Substitutions in a minibinder against an RsiG-like domain-containing protein

The target is an RsiG-like domain-containing protein from Actinomycetota: MIRDLQRVLEPSYVGGLADASIEQIRAMRAECAELENGTSFVRRLAQGRLDLLGEEATRRADGAGGNLGELVSGLADLMSEGMRAAGSGRLNQQLDPPEAVVGPLTAALDARVGPSVIMAVAELGDDELSAARQALQDFEEELSSARRSLHRAIDVLNAELARRIALGESSASPS

The starting binder is: MKDEELLKLFKKEKKELEEEIKELEDYLKDLKDSNDPDPYDKDDAYYQLYLLEFDYKIVTVDKDEVKKKINQ

Predicted starting complex, target first:
Amino acid sequence: MIRDLQRVLEPSYVGGLADASIEQIRAMRAECAELENGTSFVRRLAQGRLDLLGEEATRRADGAGGNLGELVSGLADLMSEGMRAAGSGRLNQQLDPPEAVVGPLTAALDARVGPSVIMAVAELGDDELSAARQALQDFEEELSSARRSLHRAIDVLNAELARRIALGESSASPS
Amino acid sequence: MKDEELLKLFKKEKKELEEEIKELEDYLKDLKDSNDPDPYDKDDAYYQLYLLEFDYKIVTVDKDEVKKKINQ
């Protein structure tokens, strides 16, 4: 997974498109779209964990700490709904996020701040809470940056496909 | 693959894309009806709709080209 994302994010990935066949460009676009779907899914999971940690931090700053029952209830709701990805939408990135992408990215998310830390958020010390928030913020930014780069690559690939179709080149059979 | 089999494949792919687009449009409609829609879901759903609509245009072109070849 990470190798596939790293490869696609290299500036050279879309280099030399003039020499690529339409079939190669379609395959590259399909790969980028799959990576974007999985990246966006895990990005939303990270954002959900950030929201929960942020609510606890706000509660402590207001001097109302110790409302464990409400926080745990909110956590249980989010965890039962697939870590925010299925929060308000029934179509969790359209029901079928690609497991080959989501699995490794979720493992990376869990390595930063996993479910056991989230479930015990009220018991974290202030320094531990701050460190967990920073780790998730850094990870979310990594995914947001990757997402933006994937969008740029897709735009380049779409533009080239549209150009070739306008010139009368066939998108052709998959064979 | 024979042109007639390829036409059948593209027709199938086009129909599948129509179904996916409809599902996503219905999802976006449900978000509009919500008083408190999740903005992350909305942004990602609009991007997926963009990808599906582009795919739909491409497969439509592919289908039409194969149909022309069969009719010649």

Every structure and outcome described here is a computational prediction, not a measurement.

1. L51Y with F54R ranks far worse than the starting design, which remains the incumbent. On the binder's second helix, L51 lies against target A33 and I154 and hydrogen-bonds through its backbone to R29, while F54 rests on target N158 and L161. The variant cannot be placed reliably. Tyrosine may crowd this largely nonpolar patch, or arginine may bring unwelcome charge.

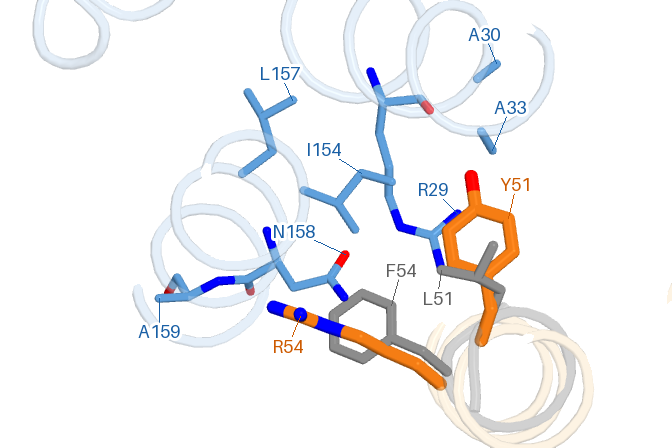
L51Y and F54R laid onto the earlier pose near target R29, A33, I154 and N158, with old side chains gray, new ones orange and target residues blue. Only one of the repeated predictions is pictured each time, with dashes for its possible hydrogen bonds; a bond that most other predictions lack is treated as absent in the text.

2. Pairing E13H with F54I also falls far behind in the prediction, leaving no trustworthy binding mode. E13, on the binder's first helix, only grazes target R26. Isoleucine keeps position 54 hydrophobic but may not cover target N158 and L161 as a flat ring does, although E13H could also be responsible.

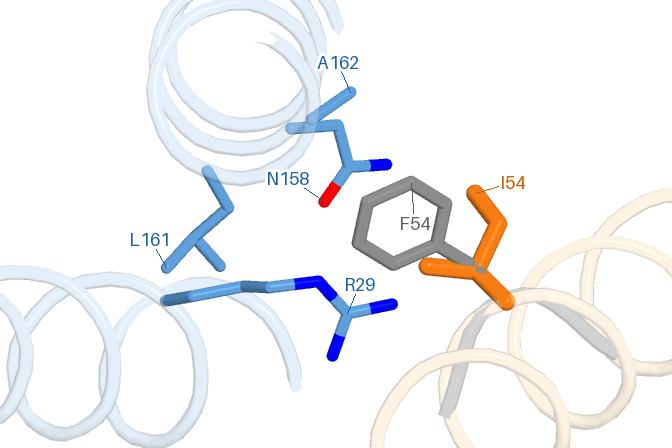
F54I laid onto the earlier pose beside target R29, N158, L161 and A162.

3. L31I and L51P together are expected to reduce affinity sharply, and the variant's placement is uncertain. Binder L31, in the first helix, has no consistent target contact. Proline tends to break helices, so it could distort the stretch facing target R29, A33 and I154. L31I might also disturb the binder's own fold.

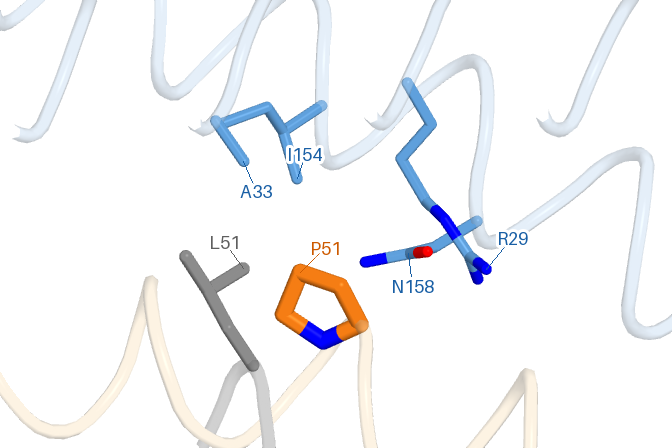
L51P with target R29, A33, I154 and N158.

4. Combining L31I with D55A ranks far worse, again without a dependable pose. Alanine cannot make the salt bridge that D55, on the binder's second helix, forms with target R29. That loss is a plausible cause, but L31I appears in both this setback and the previous one, so it cannot be cleared.

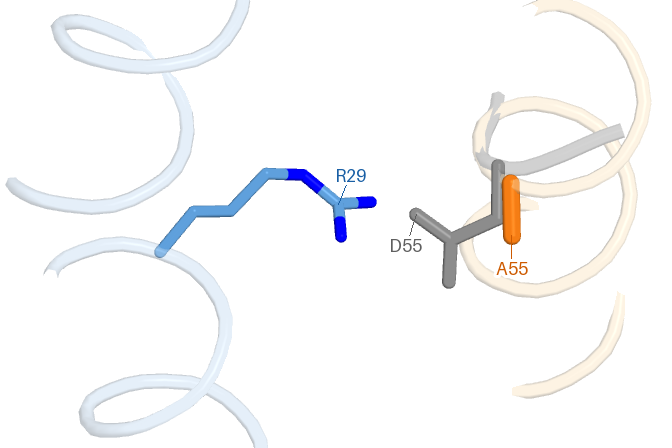
D55A laid onto the earlier pose next to target R29.

5. I58Q alone comes out far behind in the prediction. I58, further along the binder's second helix, presses against target I165, and with glutamine there the complex no longer takes a well-defined form. Because nothing else changes, this is good evidence that a polar amide is a poor partner for the target's isoleucine.

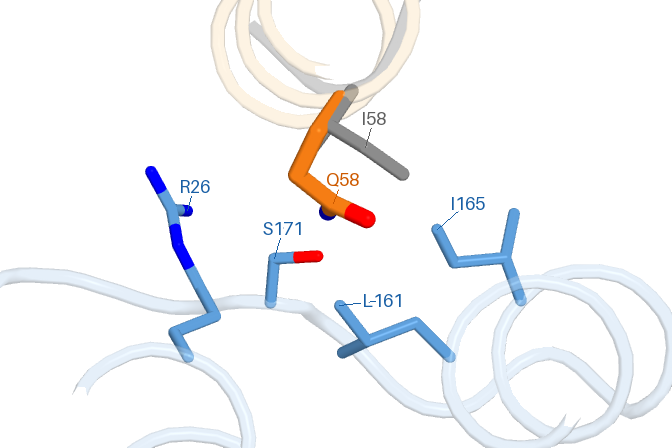
I58Q laid onto the earlier pose among target R26, L161, I165 and S171.

6. A large reduction in affinity is expected from D43R with F54D, which yields no credible complex. Both sit on the binder's second helix. D43R turns a salt bridge with target R147 into a potential repulsion, and F54D puts a small acid where a ring covered target L161. Every replacement of F54 so far accompanies a steep drop, though always alongside another substitution.

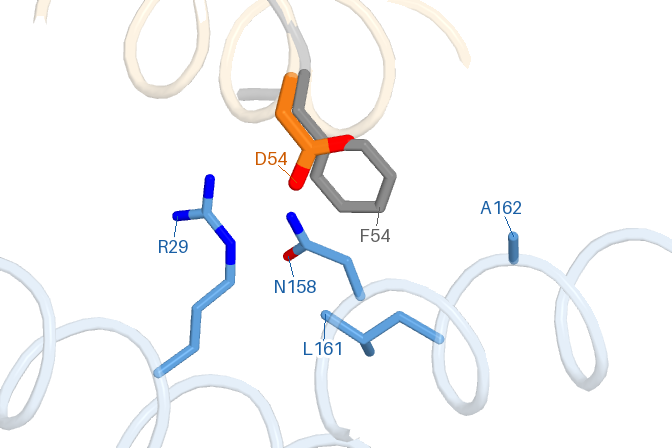
F54D laid onto the earlier pose near target R29, N158, L161 and A162.

7. L24Q ranks about level with the incumbent and is not kept. In the binder's first helix, leucine contacts target Q94, whereas glutamine only brushes G89 and R90. The pose shifts, with binder Y27 leaving target L91 and binder F10 reaching target P174. Such gains and losses may offset each other.

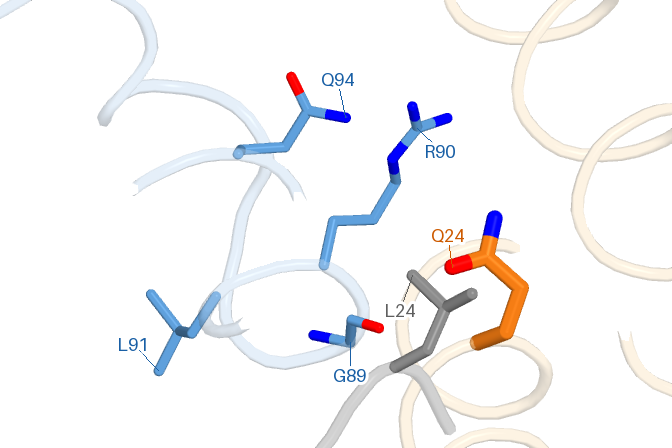
L24Q with target G89, R90, L91 and Q94.

8. D62E is expected to enhance affinity, and the variant becomes the incumbent. Late in the binder's second helix, glutamate keeps aspartate's salt bridge to target R26 but gives up the hydrogen bond and packing with target S171. Binder F54 gains target A162, while binder L51 loses its hold on I154. The longer acid may reach R26 more comfortably, though the contacts do not clearly explain the gain.

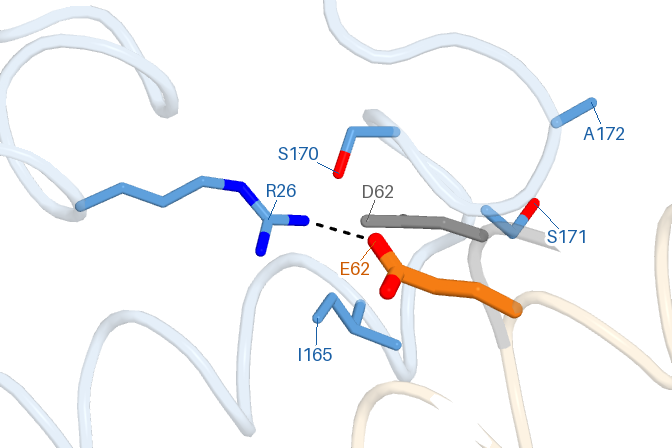
D62E with target R26, I165, S170, S171 and A172.

9. Adding L6K and Y27F comes out ahead in the prediction, and both first-helix substitutions carry forward. Binder position 6 touches target A172 before and after. Y27 has no stable contact in the incumbent, but F27 settles against target R90 and L91, so removing the hydroxyl may suit that nonpolar surface. The pose also shifts: binder Y40 gains a hydrogen bond to target Q47, while binder D43 loses target R147 and F54 loses L161. Neither substitution can be credited alone.

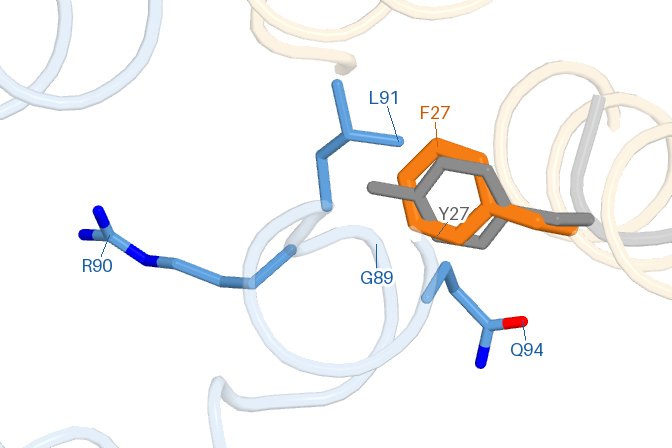
Y27F with target G89, R90, L91 and Q94.

10. Y40L with D41L ranks better still and takes over as the incumbent. Early in the binder's second helix, Y40 lies along target R43 and Q47 and hydrogen-bonds to Q47 and E140. L40 gives up those bonds and adds packing with R44. D41 forms a salt bridge with target R44 and touches L91, whereas L41 simply leans on R44. Binder F27 trades target R90 for L95. Arginine and glutamine have nonpolar stems, and covering them may be worth more here than the lost polar bonds.

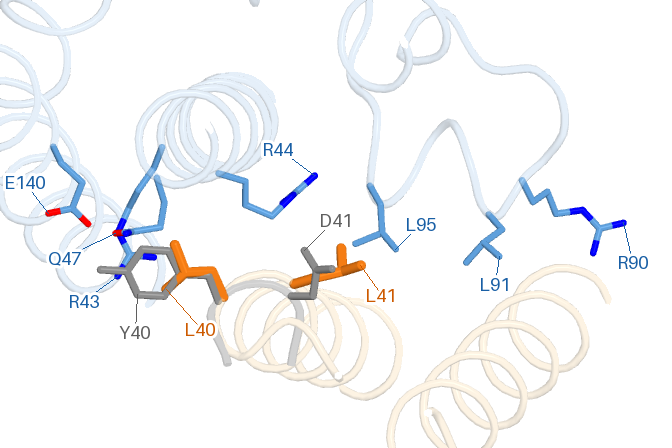
Y40L and D41L with target R43, R44, Q47, L91, L95 and E140.

11. Expected affinity is essentially unchanged by E16D with L40T, so the incumbent stays. Binder position 16, in the first helix, makes no lasting target contact with either acid. T40 loses leucine's contact with target R43, keeps R44 and Q47, and hydrogen-bonds to Q47. A small polar residue apparently serves about as well here.

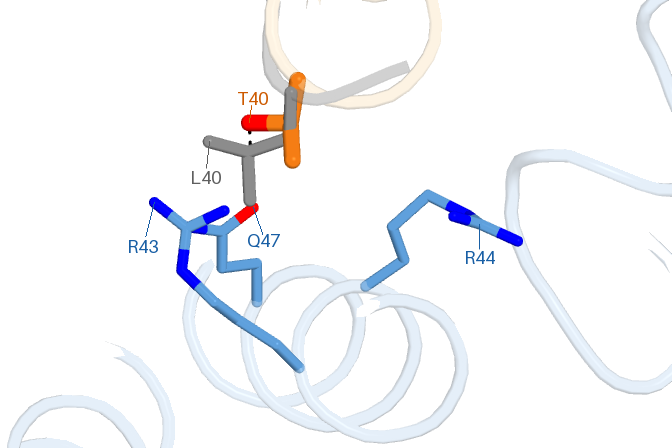
L40T with target R43, R44 and Q47.

12. L51M with K67E ties with the incumbent in the prediction and is set aside. By now binder L51 only skims target R29, A33, I154 and N158. Methionine makes firmer contact with I154, and binder Y50 regains a hydrogen bond to target N158, without evident benefit. A flexible hydrophobic side chain seems acceptable here. Position 67, near the end of the second helix, has no regular target partner with either charge.

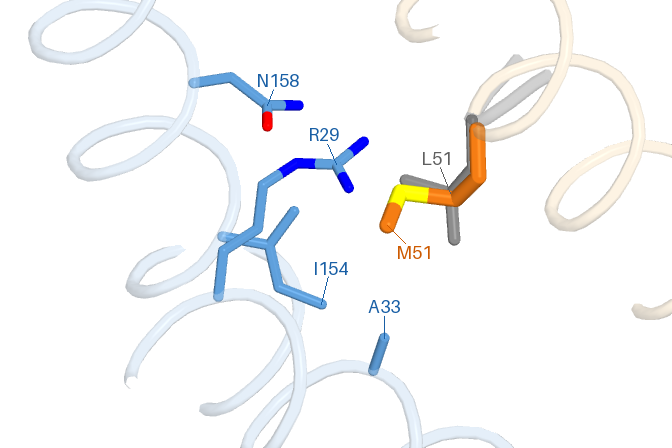
L51M with target R29, A33, I154 and N158.

13. L24S and Q48S together rank neither better nor worse, and are not adopted. Binder position 24 is peripheral, lightly touching target L91 with either side chain. On the second helix, S48 keeps glutamine's contact with target Q94 but loses its hydrogen bond to E36. New hydrogen bonds, from binder E20 to the backbone of target R90 and from the backbone of binder D44 to target Q94, may compensate.

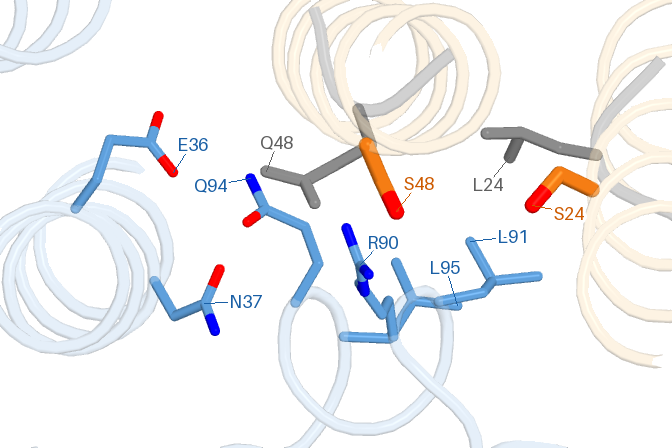
Q48S and L24S with target E36, N37, R90, L91, Q94 and L95.

14. The variant carrying L52P and E62I comes out far behind in the prediction, with no reliable position on the target. Binder L52 rests against target Q94, and proline there may kink the second helix. Isoleucine at 62 could in principle still touch target I165, but cannot keep glutamate's salt bridge to R26. Either change could account for the drop.

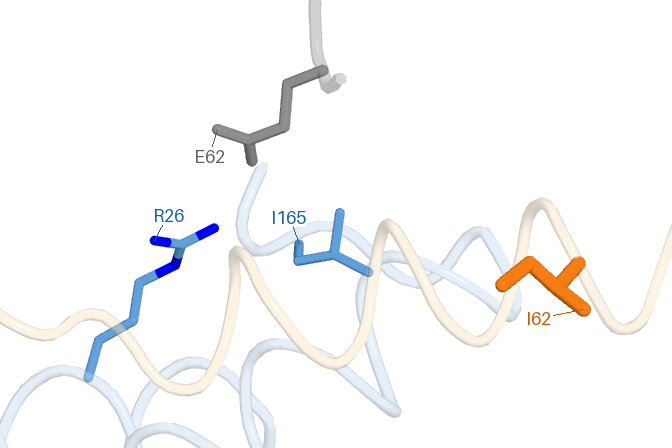
E62I laid onto the earlier pose beside target R26 and I165.

15. E19D with E20I leaves the ranking about where it is, and the incumbent holds. In the binder's first helix, E19 has no persistent contact and E20 only grazes target Q94. D19 forms a salt bridge with target R90, and I20 nestles against R90, L91 and Q94. The chemistry looks suitable, and the contacts do not explain why no advantage follows.

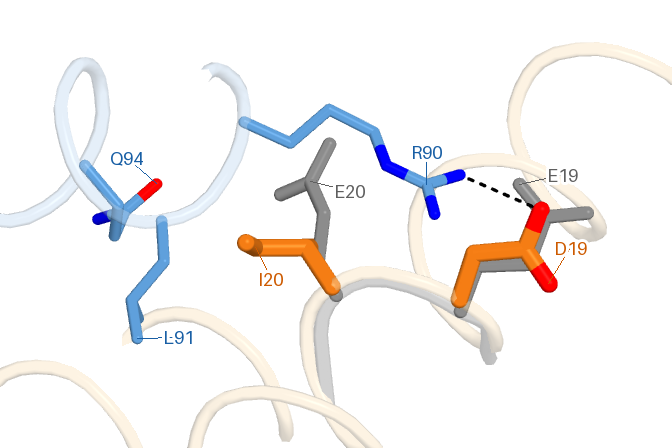
E20I and E19D with target R90, L91 and Q94.

16. K2T is expected to have little effect on affinity and is not retained. Neither side chain engages the target from this loop at the binder's N-terminus, which fits the neutral result. A new contact between binder E65 and target E169 brings no apparent benefit.

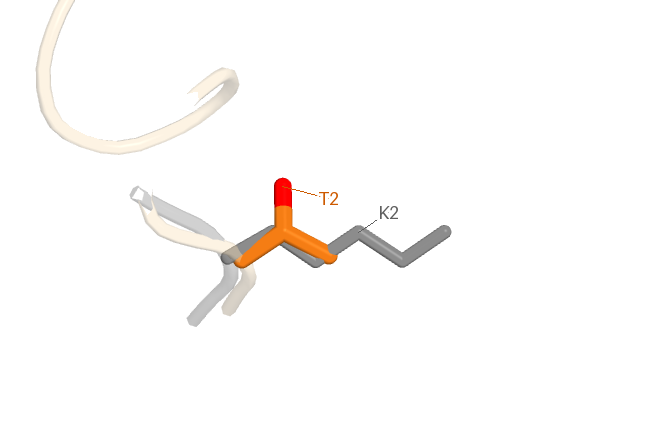
K2T, with no target residue close enough to be drawn.

17. F27M with L51E ranks worse, and the incumbent stands. Methionine loses the contacts that binder F27 makes with target L91 and L95. E51 replaces leucine's light contacts with a salt bridge to target R29 and a hydrogen bond to N158. These may not repay the loss of the ring or the cost of placing a charge near target I154, but the two effects cannot be separated.

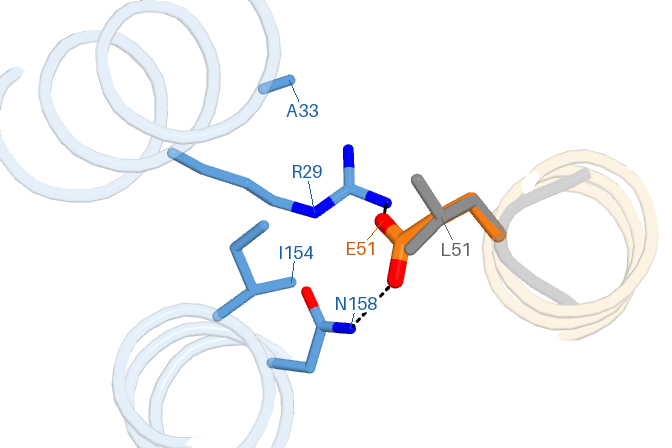
L51E with target R29, A33, I154 and N158.

The best design overall is variant 10, which carries L6K, Y27F, Y40L, D41L and D62E. It ranks far better than the start, and its interface is predicted with confidence.

Its sequence is: MKDEEKLKLFKKEKKELEEEIKELEDFLKDLKDSNDPDPLLKDDAYYQLYLLEFDYKIVTVEKDEVKKKINQ

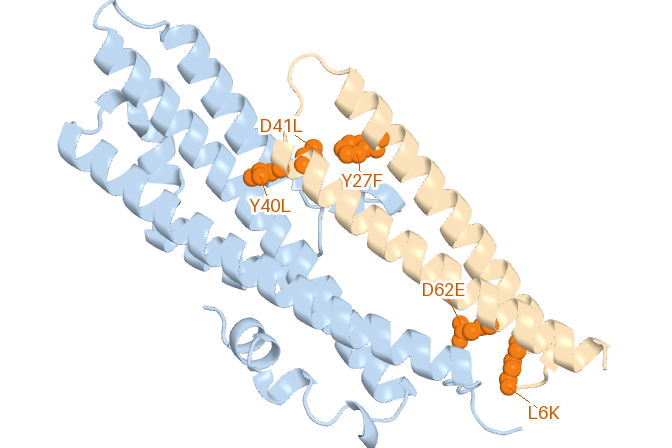
The final complex, with the target pale blue, the binder pale orange and the side chains that differ from the start shown as orange spheres.

The predictions favor a binder whose second helix lays hydrophobic side chains along the target and offers acids to its arginines. The clearest requirements are a nonpolar residue at binder position 58 against target I165, and glutamate in preference to aspartate at 62 for target R26. In the best model, binder V61 also meets target I165, F54 covers N158 and A162, and Y47 lies on E36, H151 and I154. Binder D55 pairs with target R29, and D44 with R44 and R147.

Evidence from paired substitutions supports phenylalanine at binder position 27 against target L91 and L95, and uncharged residues around target R44: leucine or threonine at 40, and leucine at 41. Leucine or methionine suits binder position 51, while 2, 16, 19, 20, 24, 48 and 67 tolerate the changes tried without gaining from them.

The predictions argue against glutamine at 58. Less certainly, since these changes came in pairs, they argue against proline in the second helix, replacing F54 or L31, and removing the acids that face target R26 and R29.